# Fitting a nanobody to the strands of a DUF4139 protein

A site made of β-strands poses an awkward chemical problem: a binder must find nonpolar contact among charged side chains, and pay for the water it strips from every polar group. Here that site belongs to a DUF4139 domain-containing protein from Chloroflexota, possibly just one domain of it, and the binder is a nanobody. Structures and the effects of edits are all inferred by computation, not measured.

Target sequence: MGDKRRIHYGYKIEIENLRDTPQTIFVRDHIPVPRDEQIKVKLEASEPKPSEQSNLNQLEWKMTINANSKQTIKYEFSVEHPRVMDVVGLP

Starting nanobody: EVQLVESGGGLVQPGGSLRLSCVGSGRLSDYLFLGWYRQAPGQEPEFLARINFNGDTDYADSVKGRFTISRDLAKSTVYLQMDYLKPEDTAVYYCNARGVLGDGEAWGQGTQVTVSS

Here is the predicted structure of the unmutated complex.
Amino acid sequence: MGDKRRIHYGYKIEIENLRDTPQTIFVRDHIPVPRDEQIKVKLEASEPKPSEQSNLNQLEWKMTINANSKQTIKYEFSVEHPRVMDVVGLP
Amino acid sequence: EVQLVESGGGLVQPGGSLRLSCVGSGRLSDYLFLGWYRQAPGQEPEFLARINFNGDTDYADSVKGRFTISRDLAKSTVYLQMDYLKPEDTAVYYCNARGVLGDGEAWGQGTQVTVSS
């Protein structure tokens, strides 16, 4: 149906291990929680995939980063809403 | 910011096909989204197709099943295969690269596609 608008948001998280040994870490972020049943928020893609996504749209990645190395997380979510709706609180 | 150059536009008969190319001056893999838009005179720009960093594709309903976005990151190129072209597909076609939220978008200068008998 053409009465909806869908917006795609992309994020990149860069993490660098400055130590001489591998490090295991947890990285957390979140995506919006809709406050109206007509608003839909979906995690479209994540590389790597999150270890967990909660019901409140919290994202968690468990990662092991080699000594003196860097890792990148990329993820995308979309927000779909009726065109006539004025949505606030988006990024 | 990457510079984008579209090519492959032209005049084609209804029902025909064209393949558009968009070459970037830098690494397109640095961007989260690559896409195609079009604009006909007197109209708002129209989203057509998008390919994300993961290779997932998304299409506007108006072109789904007829248009295919693809990429060759080694050649810094994104493509739009357009099949079963109709007169209403006549427009200037633009490729686009978009990074992290808050960064600007890179746009090409466009390539004209004209579908006419």

Numbering is sequential along each chain, with no antibody scheme. At the start, the nanobody's CDR1 lies over the strand carrying the target's G10, CDR2 spans the target's R6, H8, A45 and E76, and CDR3 reaches toward its K12 and P91. Every round edits the best design so far, the incumbent, and is compared with it.

## Round 1

The edits are S29Q+F53L+L101D. The binder's S29 grazes the target's K74, F53 lies against its A45, S46, E47, K74 and Y75, and L101 rests on its P91.

Predicted affinity decreases sharply, and the starting design stays. No reliable binding geometry emerges. Shrinking a broad aromatic contact and placing a carboxylate against proline are both plausible costs.

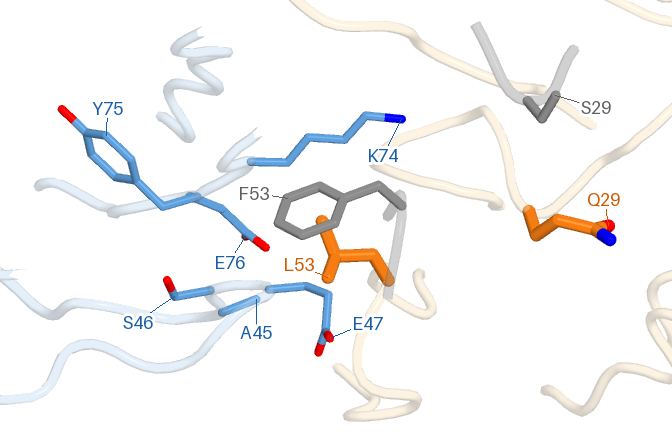
F53L and S29Q by the target's A45–E47 and K74–E76, with old side chains gray, new ones orange and target residues blue. Dashes in these pictures mark polar contacts in a single prediction; the description keeps to bonds found in a majority of the models.

## Round 2

L32E+L101N replaces two binder leucines: L32 in CDR1, which covers the target's G10, Y11 and K74, and L101, on its P91.

The variant is predicted to bind far worse and cannot be placed with confidence. Although glutamate could in principle pair with K74, losing nonpolar packing at both sites probably matters more.

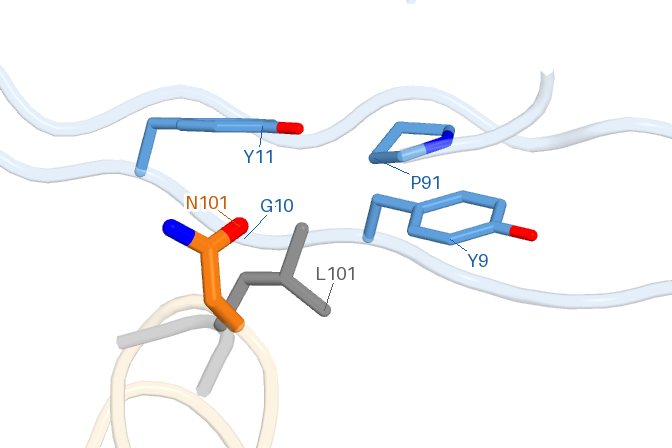
L101N, laid onto the earlier design's pose, with the target's Y9–Y11 and P91.

## Round 3

L32V+F33S alters neighbors in CDR1. Beside L32 and its contacts with the target's G10, Y11 and K74, the binder's F33 covers the target's H8, Y9, G10 and E76.

The pair is computed to be strongly unfavorable, with no dependable pose. Glycine has no side chain, so the binder must supply the bulk over G10, and these smaller residues likely leave a gap.

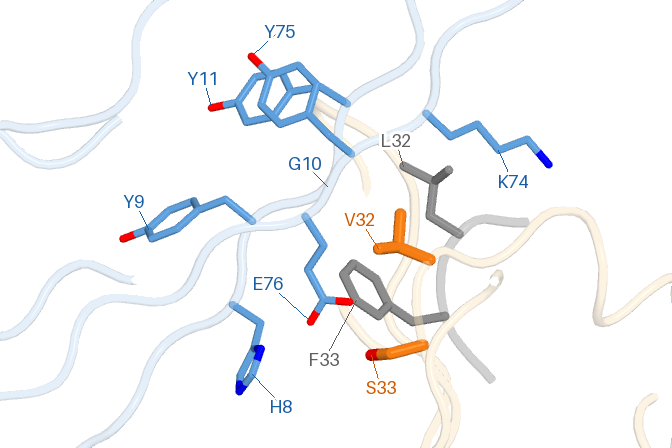
L32V and F33S opposite the target's H8–Y11 and K74–E76.

## Round 4

Next comes N54I+D56R+L101M. In CDR2, N54 skims the target's A45 and E47, and D56 skims its E44 and A45. In CDR3, L101 touches P91.

Predicted affinity increases, making this the incumbent. I54 now packs against A45 and E47. R56 forms a salt bridge with E44 and a hydrogen bond to its backbone, though it also nears the positive K42. M101 keeps P91, adds the target's Y9 and Y11, and makes a backbone-to-backbone hydrogen bond with G10.

Flexible methionine may settle among the rings better than branched leucine, while arginine suits an acidic neighbor better than aspartate. All the edits add contacts, so the credit cannot be divided.

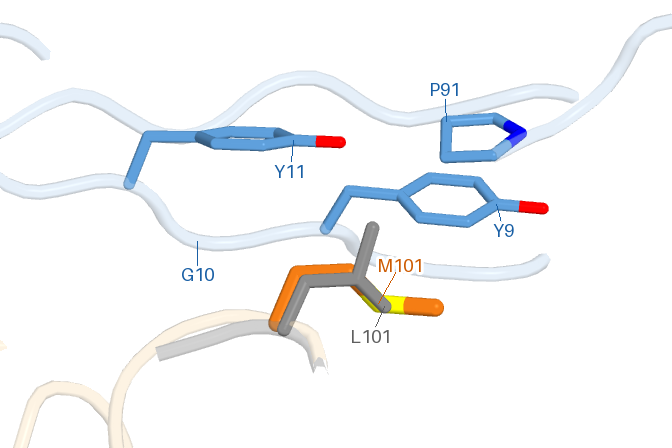
L101M with the target's Y9–Y11 and P91.

## Round 5

L32F+I54L changes the binder's leucine over the target's G10, Y11 and K74, and its isoleucine against A45 and E47.

This design is predicted to bind better and takes over. F32 keeps G10 and K74 but trades Y11 for Y75 and E76, while L54 only brushes its partners. Elsewhere, the binder's D61 gains the target's M1, V100 gains G10, and F53 loses Y75. The ring may bridge the strands well, but these mixed shifts give no clear explanation.

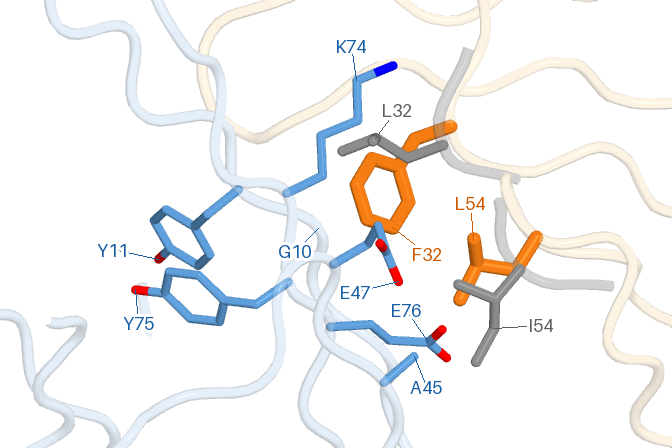
L32F and I54L with the target's G10, Y11, A45, E47 and K74–E76.

## Round 6

F33Y+L54G adds a hydroxyl to the binder's ring over the target's H8–G10 and E76, and removes a side chain that brushes A45 and E47.

Predicted affinity decreases steeply, and the pose becomes uncertain. The hydroxyl may lack room or a hydrogen-bond partner, and glycine may loosen CDR2.

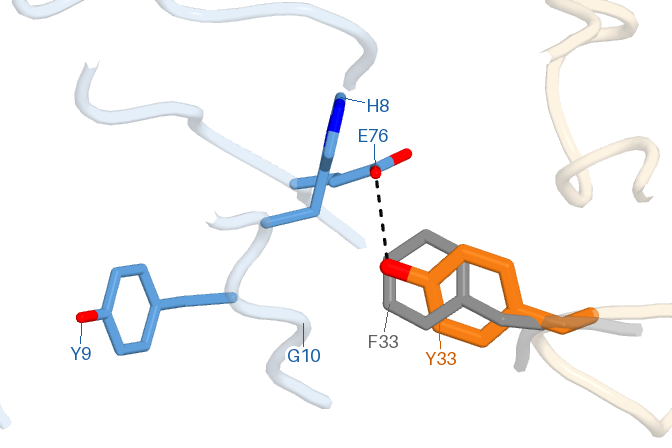
F33Y against the target's H8–G10 and E76.

## Round 7

F33R+R56K changes the same ring, along with the binder's arginine paired with the target's E44.

The combination is computed to be highly unfavorable and yields no trustworthy complex. Arginine at 33 might reach E76, but would probably bury charge where a flat hydrophobe sits. Lysine at 56 preserves charge while offering fewer hydrogen-bonding options.

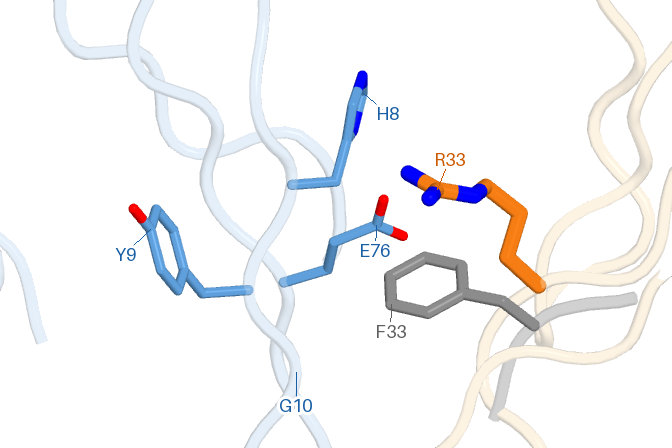
F33R with the target's H8–G10 and E76.

## Round 8

F32L+V100S restores the binder's original leucine where F32 touches the target's G10 and K74–E76. It also replaces CDR3's V100, which lies along the target's G10–K12.

The change is computed to be favorable and is carried forward. L32 resumes its contacts with G10, Y11 and K74. S100 sits against Y11 and K12 and hydrogen-bonds to the K12 backbone, and the binder's D30 gains a backbone hydrogen bond to K12 too. F53 recovers Y75 and L54 settles onto A45, while D61 leaves M1.

A small hydroxyl plausibly satisfies exposed backbone that valine can only cover, though the reversion may also contribute.

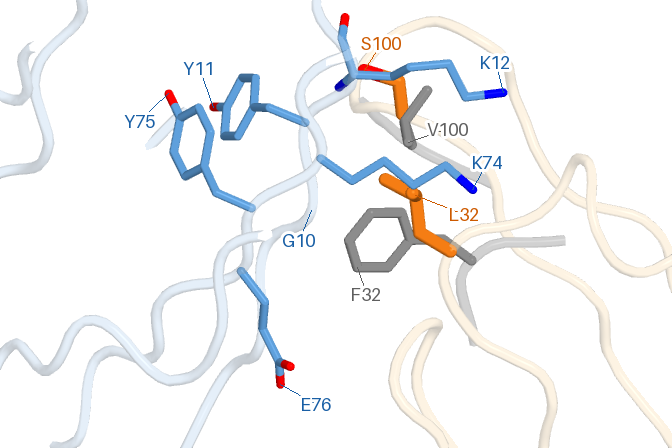
F32L and V100S with the target's G10–K12 and K74–E76.

## Round 9

The edits are L54N+R56N+M101P. The binder's L54 contacts the target's A45 and E47, and R56 bonds to the E44 backbone, now without the salt bridge. M101 touches Y9, Y11 and P91 and pairs with the G10 backbone.

The result is predicted to bind much worse. Both asparagines make only glancing contact. P101 retains Y11 and P91 but loses Y9 and the G10 bond, and the target's K12 loses the D30 bond and S100 packing. Rigid proline, lacking a backbone NH, may disrupt CDR3's fit while CDR2 loses reach.

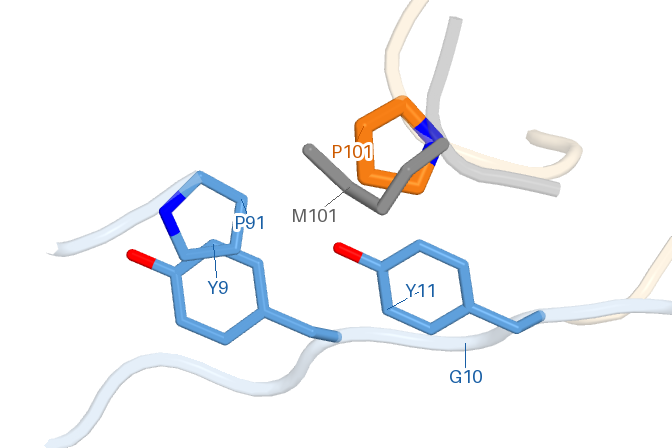
M101P beside the target's Y9–Y11 and P91.

## Round 10

N52E+L54A changes the binder's hydrogen-bond partner for the target's E76 and trims the leucine on A45 and E47.

Predicted affinity decreases greatly, with no credible pose. Glutamate likely turns a hydrogen bond into repulsion between carboxylates, and alanine offers less packing surface.

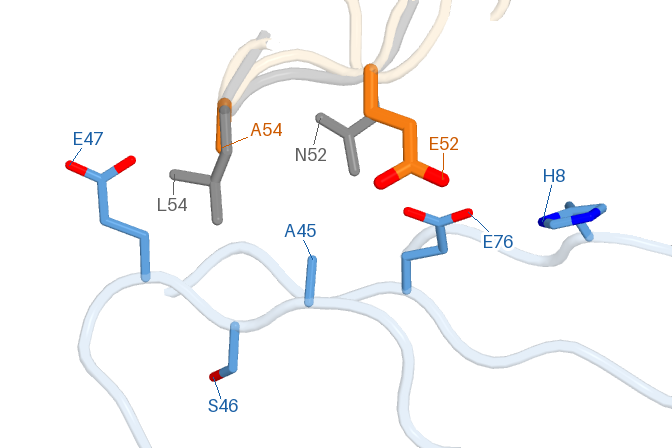
N52E and L54A, laid onto the earlier design's pose, with the target's H8, A45–E47 and E76.

## Round 11

In F53T+G99S, the binder's F53 starts against the target's A45, S46, K74 and Y75, while G99 just grazes G10.

This variant is predicted to bind far worse, and its placement is unresolved. Threonine probably cannot span the strands as phenylalanine does, and serine may crowd CDR3.

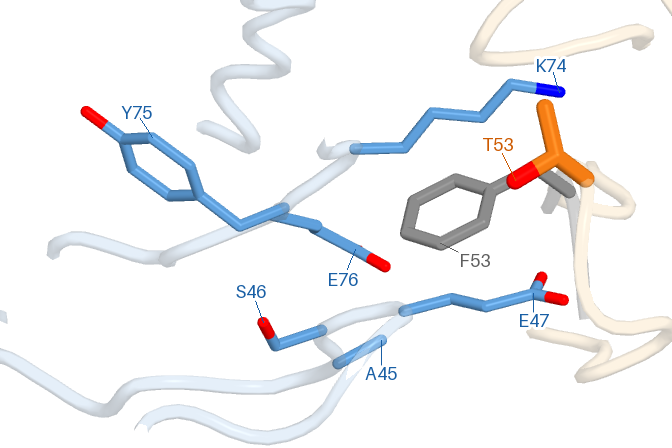
F53T, laid onto the earlier design's pose, with the target's A45–E47 and K74–E76.

## Round 12

F33Y+S100T enlarges the binder's ring over the target's H8–G10 and E76, and its serine bonded to the K12 backbone.

These modest edits are computed to be very unfavorable, leaving no reliable pose. Threonine resembles the valine tolerated earlier, so suspicion leans toward tyrosine, which also features in round 6. Neither round isolates it.

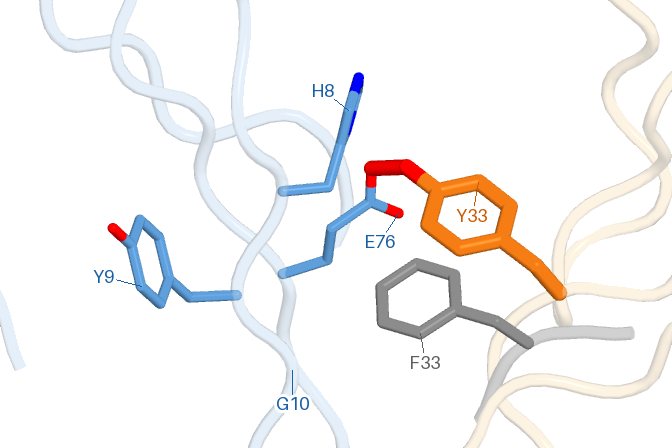
F33Y facing the target's H8–G10 and E76.

## Round 13

L32F+D58E+G99P alters all three loops. The binder's L32 covers the target's G10, Y11 and K74, D58 lightly touches R6 and H8, and G99 skims G10.

Predicted affinity decreases markedly, and no convincing arrangement appears. Since an earlier incumbent carries F32, a likelier cause is proline restricting CDR3's backbone, although the longer acid at 58 may contribute.

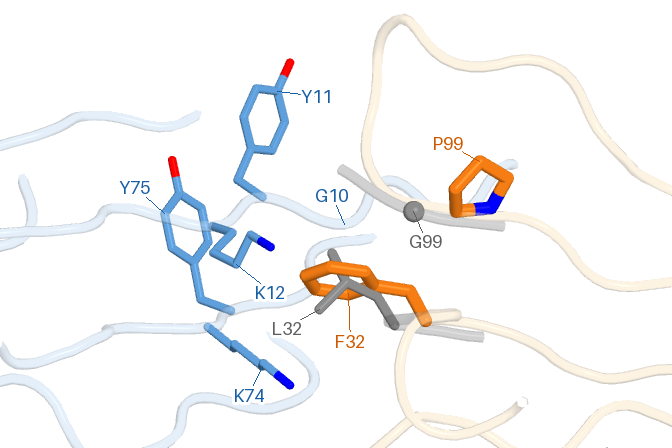
L32F and G99P with the target's G10–K12, K74 and Y75.

## Round 14

S100I+M101L changes the binder's serine on the target's Y11 and K12, and its methionine on Y9, Y11 and P91.

The design is predicted to bind much worse and lacks a dependable pose. It resembles the starting valine–leucine pair, so the size of the drop is hard to explain. Isoleucine cannot make serine's hydrogen bond, and leucine may again miss the tyrosines.

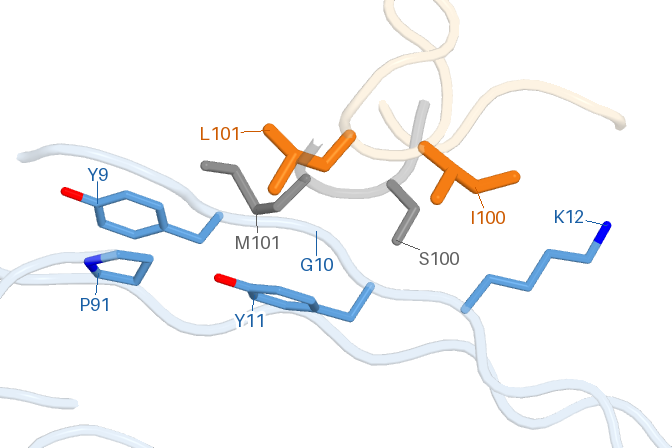
M101L and S100I along the target's Y9–K12 and P91.

## Round 15

L32Y+L54F+S100D puts rings in place of the binder's leucines on the target's G10, Y11 and K74 and on A45 and E47. It also swaps the serine at K12 for an acid.

The set is computed to be strongly unfavorable, with the complex left uncertain. Aspartate might attract lysine's side chain, but cannot donate a hydrogen bond to a backbone carbonyl. Either ring could also crowd the interface.

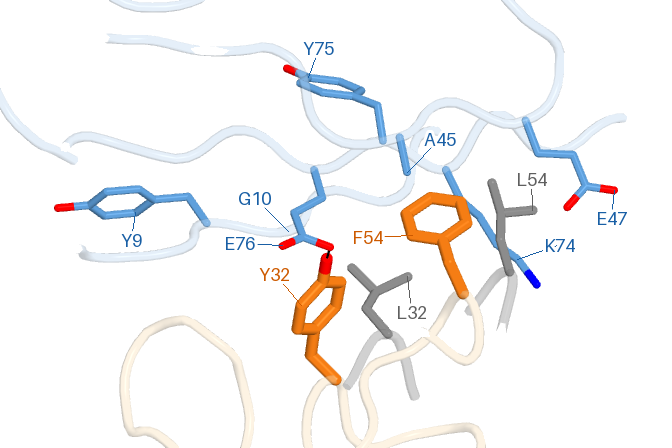
L54F and L32Y with the target's Y9, G10, A45, E47 and K74–E76.

## Round 16

N52T+F53W+L54I rewrites the CDR2 stretch that bonds to the target's E76 and covers A45–E47, K74 and Y75.

Predicted affinity decreases sharply, and no firm pose is found. Isoleucine at 54 is tolerated in round 4, which points toward threonine falling short of E76 or tryptophan being too bulky.

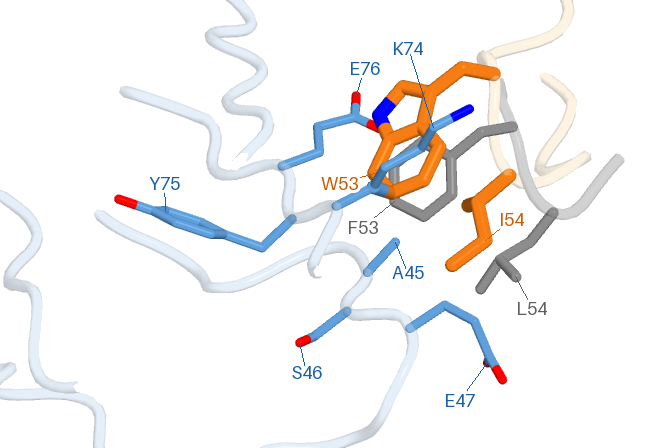
F53W and L54I with the target's A45–E47 and K74–E76.

## Round 17

D30L+R98H changes the binder's D30, whose backbone bonds to the target's K12, and R98, which bonds to the target's H8 backbone.

The variant is predicted to bind worse, so the incumbent stays. L30 keeps the K12 bond, as a main-chain interaction allows. H98 has no persistent target contact, and the binder's F33 loses H8. Histidine probably lacks arginine's reach.

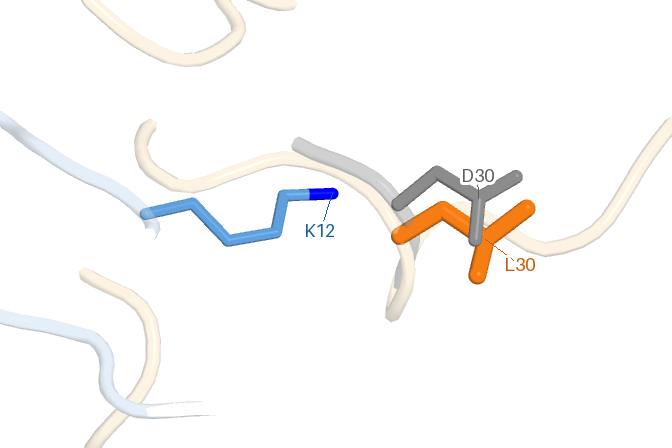
D30L next to the target's K12.

## Round 18

R98N+M101A shortens the binder's arginine at the target's H8 backbone and its methionine among Y9, Y11 and P91.

This pair is computed to be highly unfavorable. N98 makes no lasting contact, and A101 keeps only Y11. The G10 bond disappears even though alanine has a backbone NH, suggesting that methionine's packing helps position the main chain.

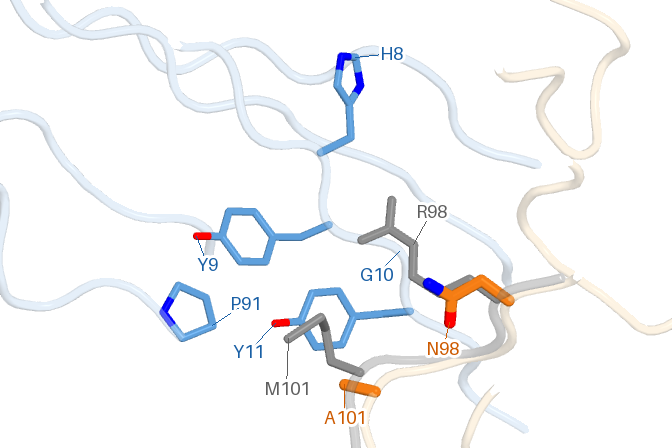
M101A and R98N with the target's H8–Y11 and P91.

## What the predictions favor

The best design comes from round 8 and differs from the start by N54L+D56R+V100S+L101M. It is predicted to bind far better than the starting nanobody, with a confidently modelled interface.

Final sequence: EVQLVESGGGLVQPGGSLRLSCVGSGRLSDYLFLGWYRQAPGQEPEFLARINFLGRTDYADSVKGRFTISRDLAKSTVYLQMDYLKPEDTAVYYCNARGSMGDGEAWGQGTQVTVSS

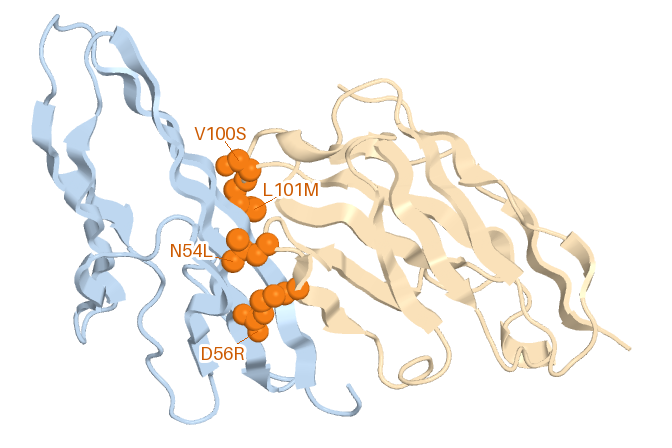
The final complex, with the target pale blue, the binder pale orange and side chains that differ from the start as orange spheres.

Because edits always come in groups, individual preferences are inferences. The predictions favor a closely fitted hydrophobic core: binder leucine or phenylalanine at 32 and phenylalanine at 33 over the target's G10, phenylalanine at 53 across A45 and K74, and leucine or isoleucine at 54. Flexible methionine at 101 suits the target's Y9, Y11 and P91.

Around that core, they favor hydrogen bonds to the target's backbone, from binder R56 to E44, R98 to H8, S100 to K12 and the main chain of M101 to G10. The binder's N52 supplies a neutral partner for E76, and R50, never varied, holds H8.

The things to avoid appear to be resizing either phenylalanine at 33 or 53, putting charge on the hydrophobic contacts, facing E76 with an acid, shortening R98 or M101, and introducing proline at 99 or 101.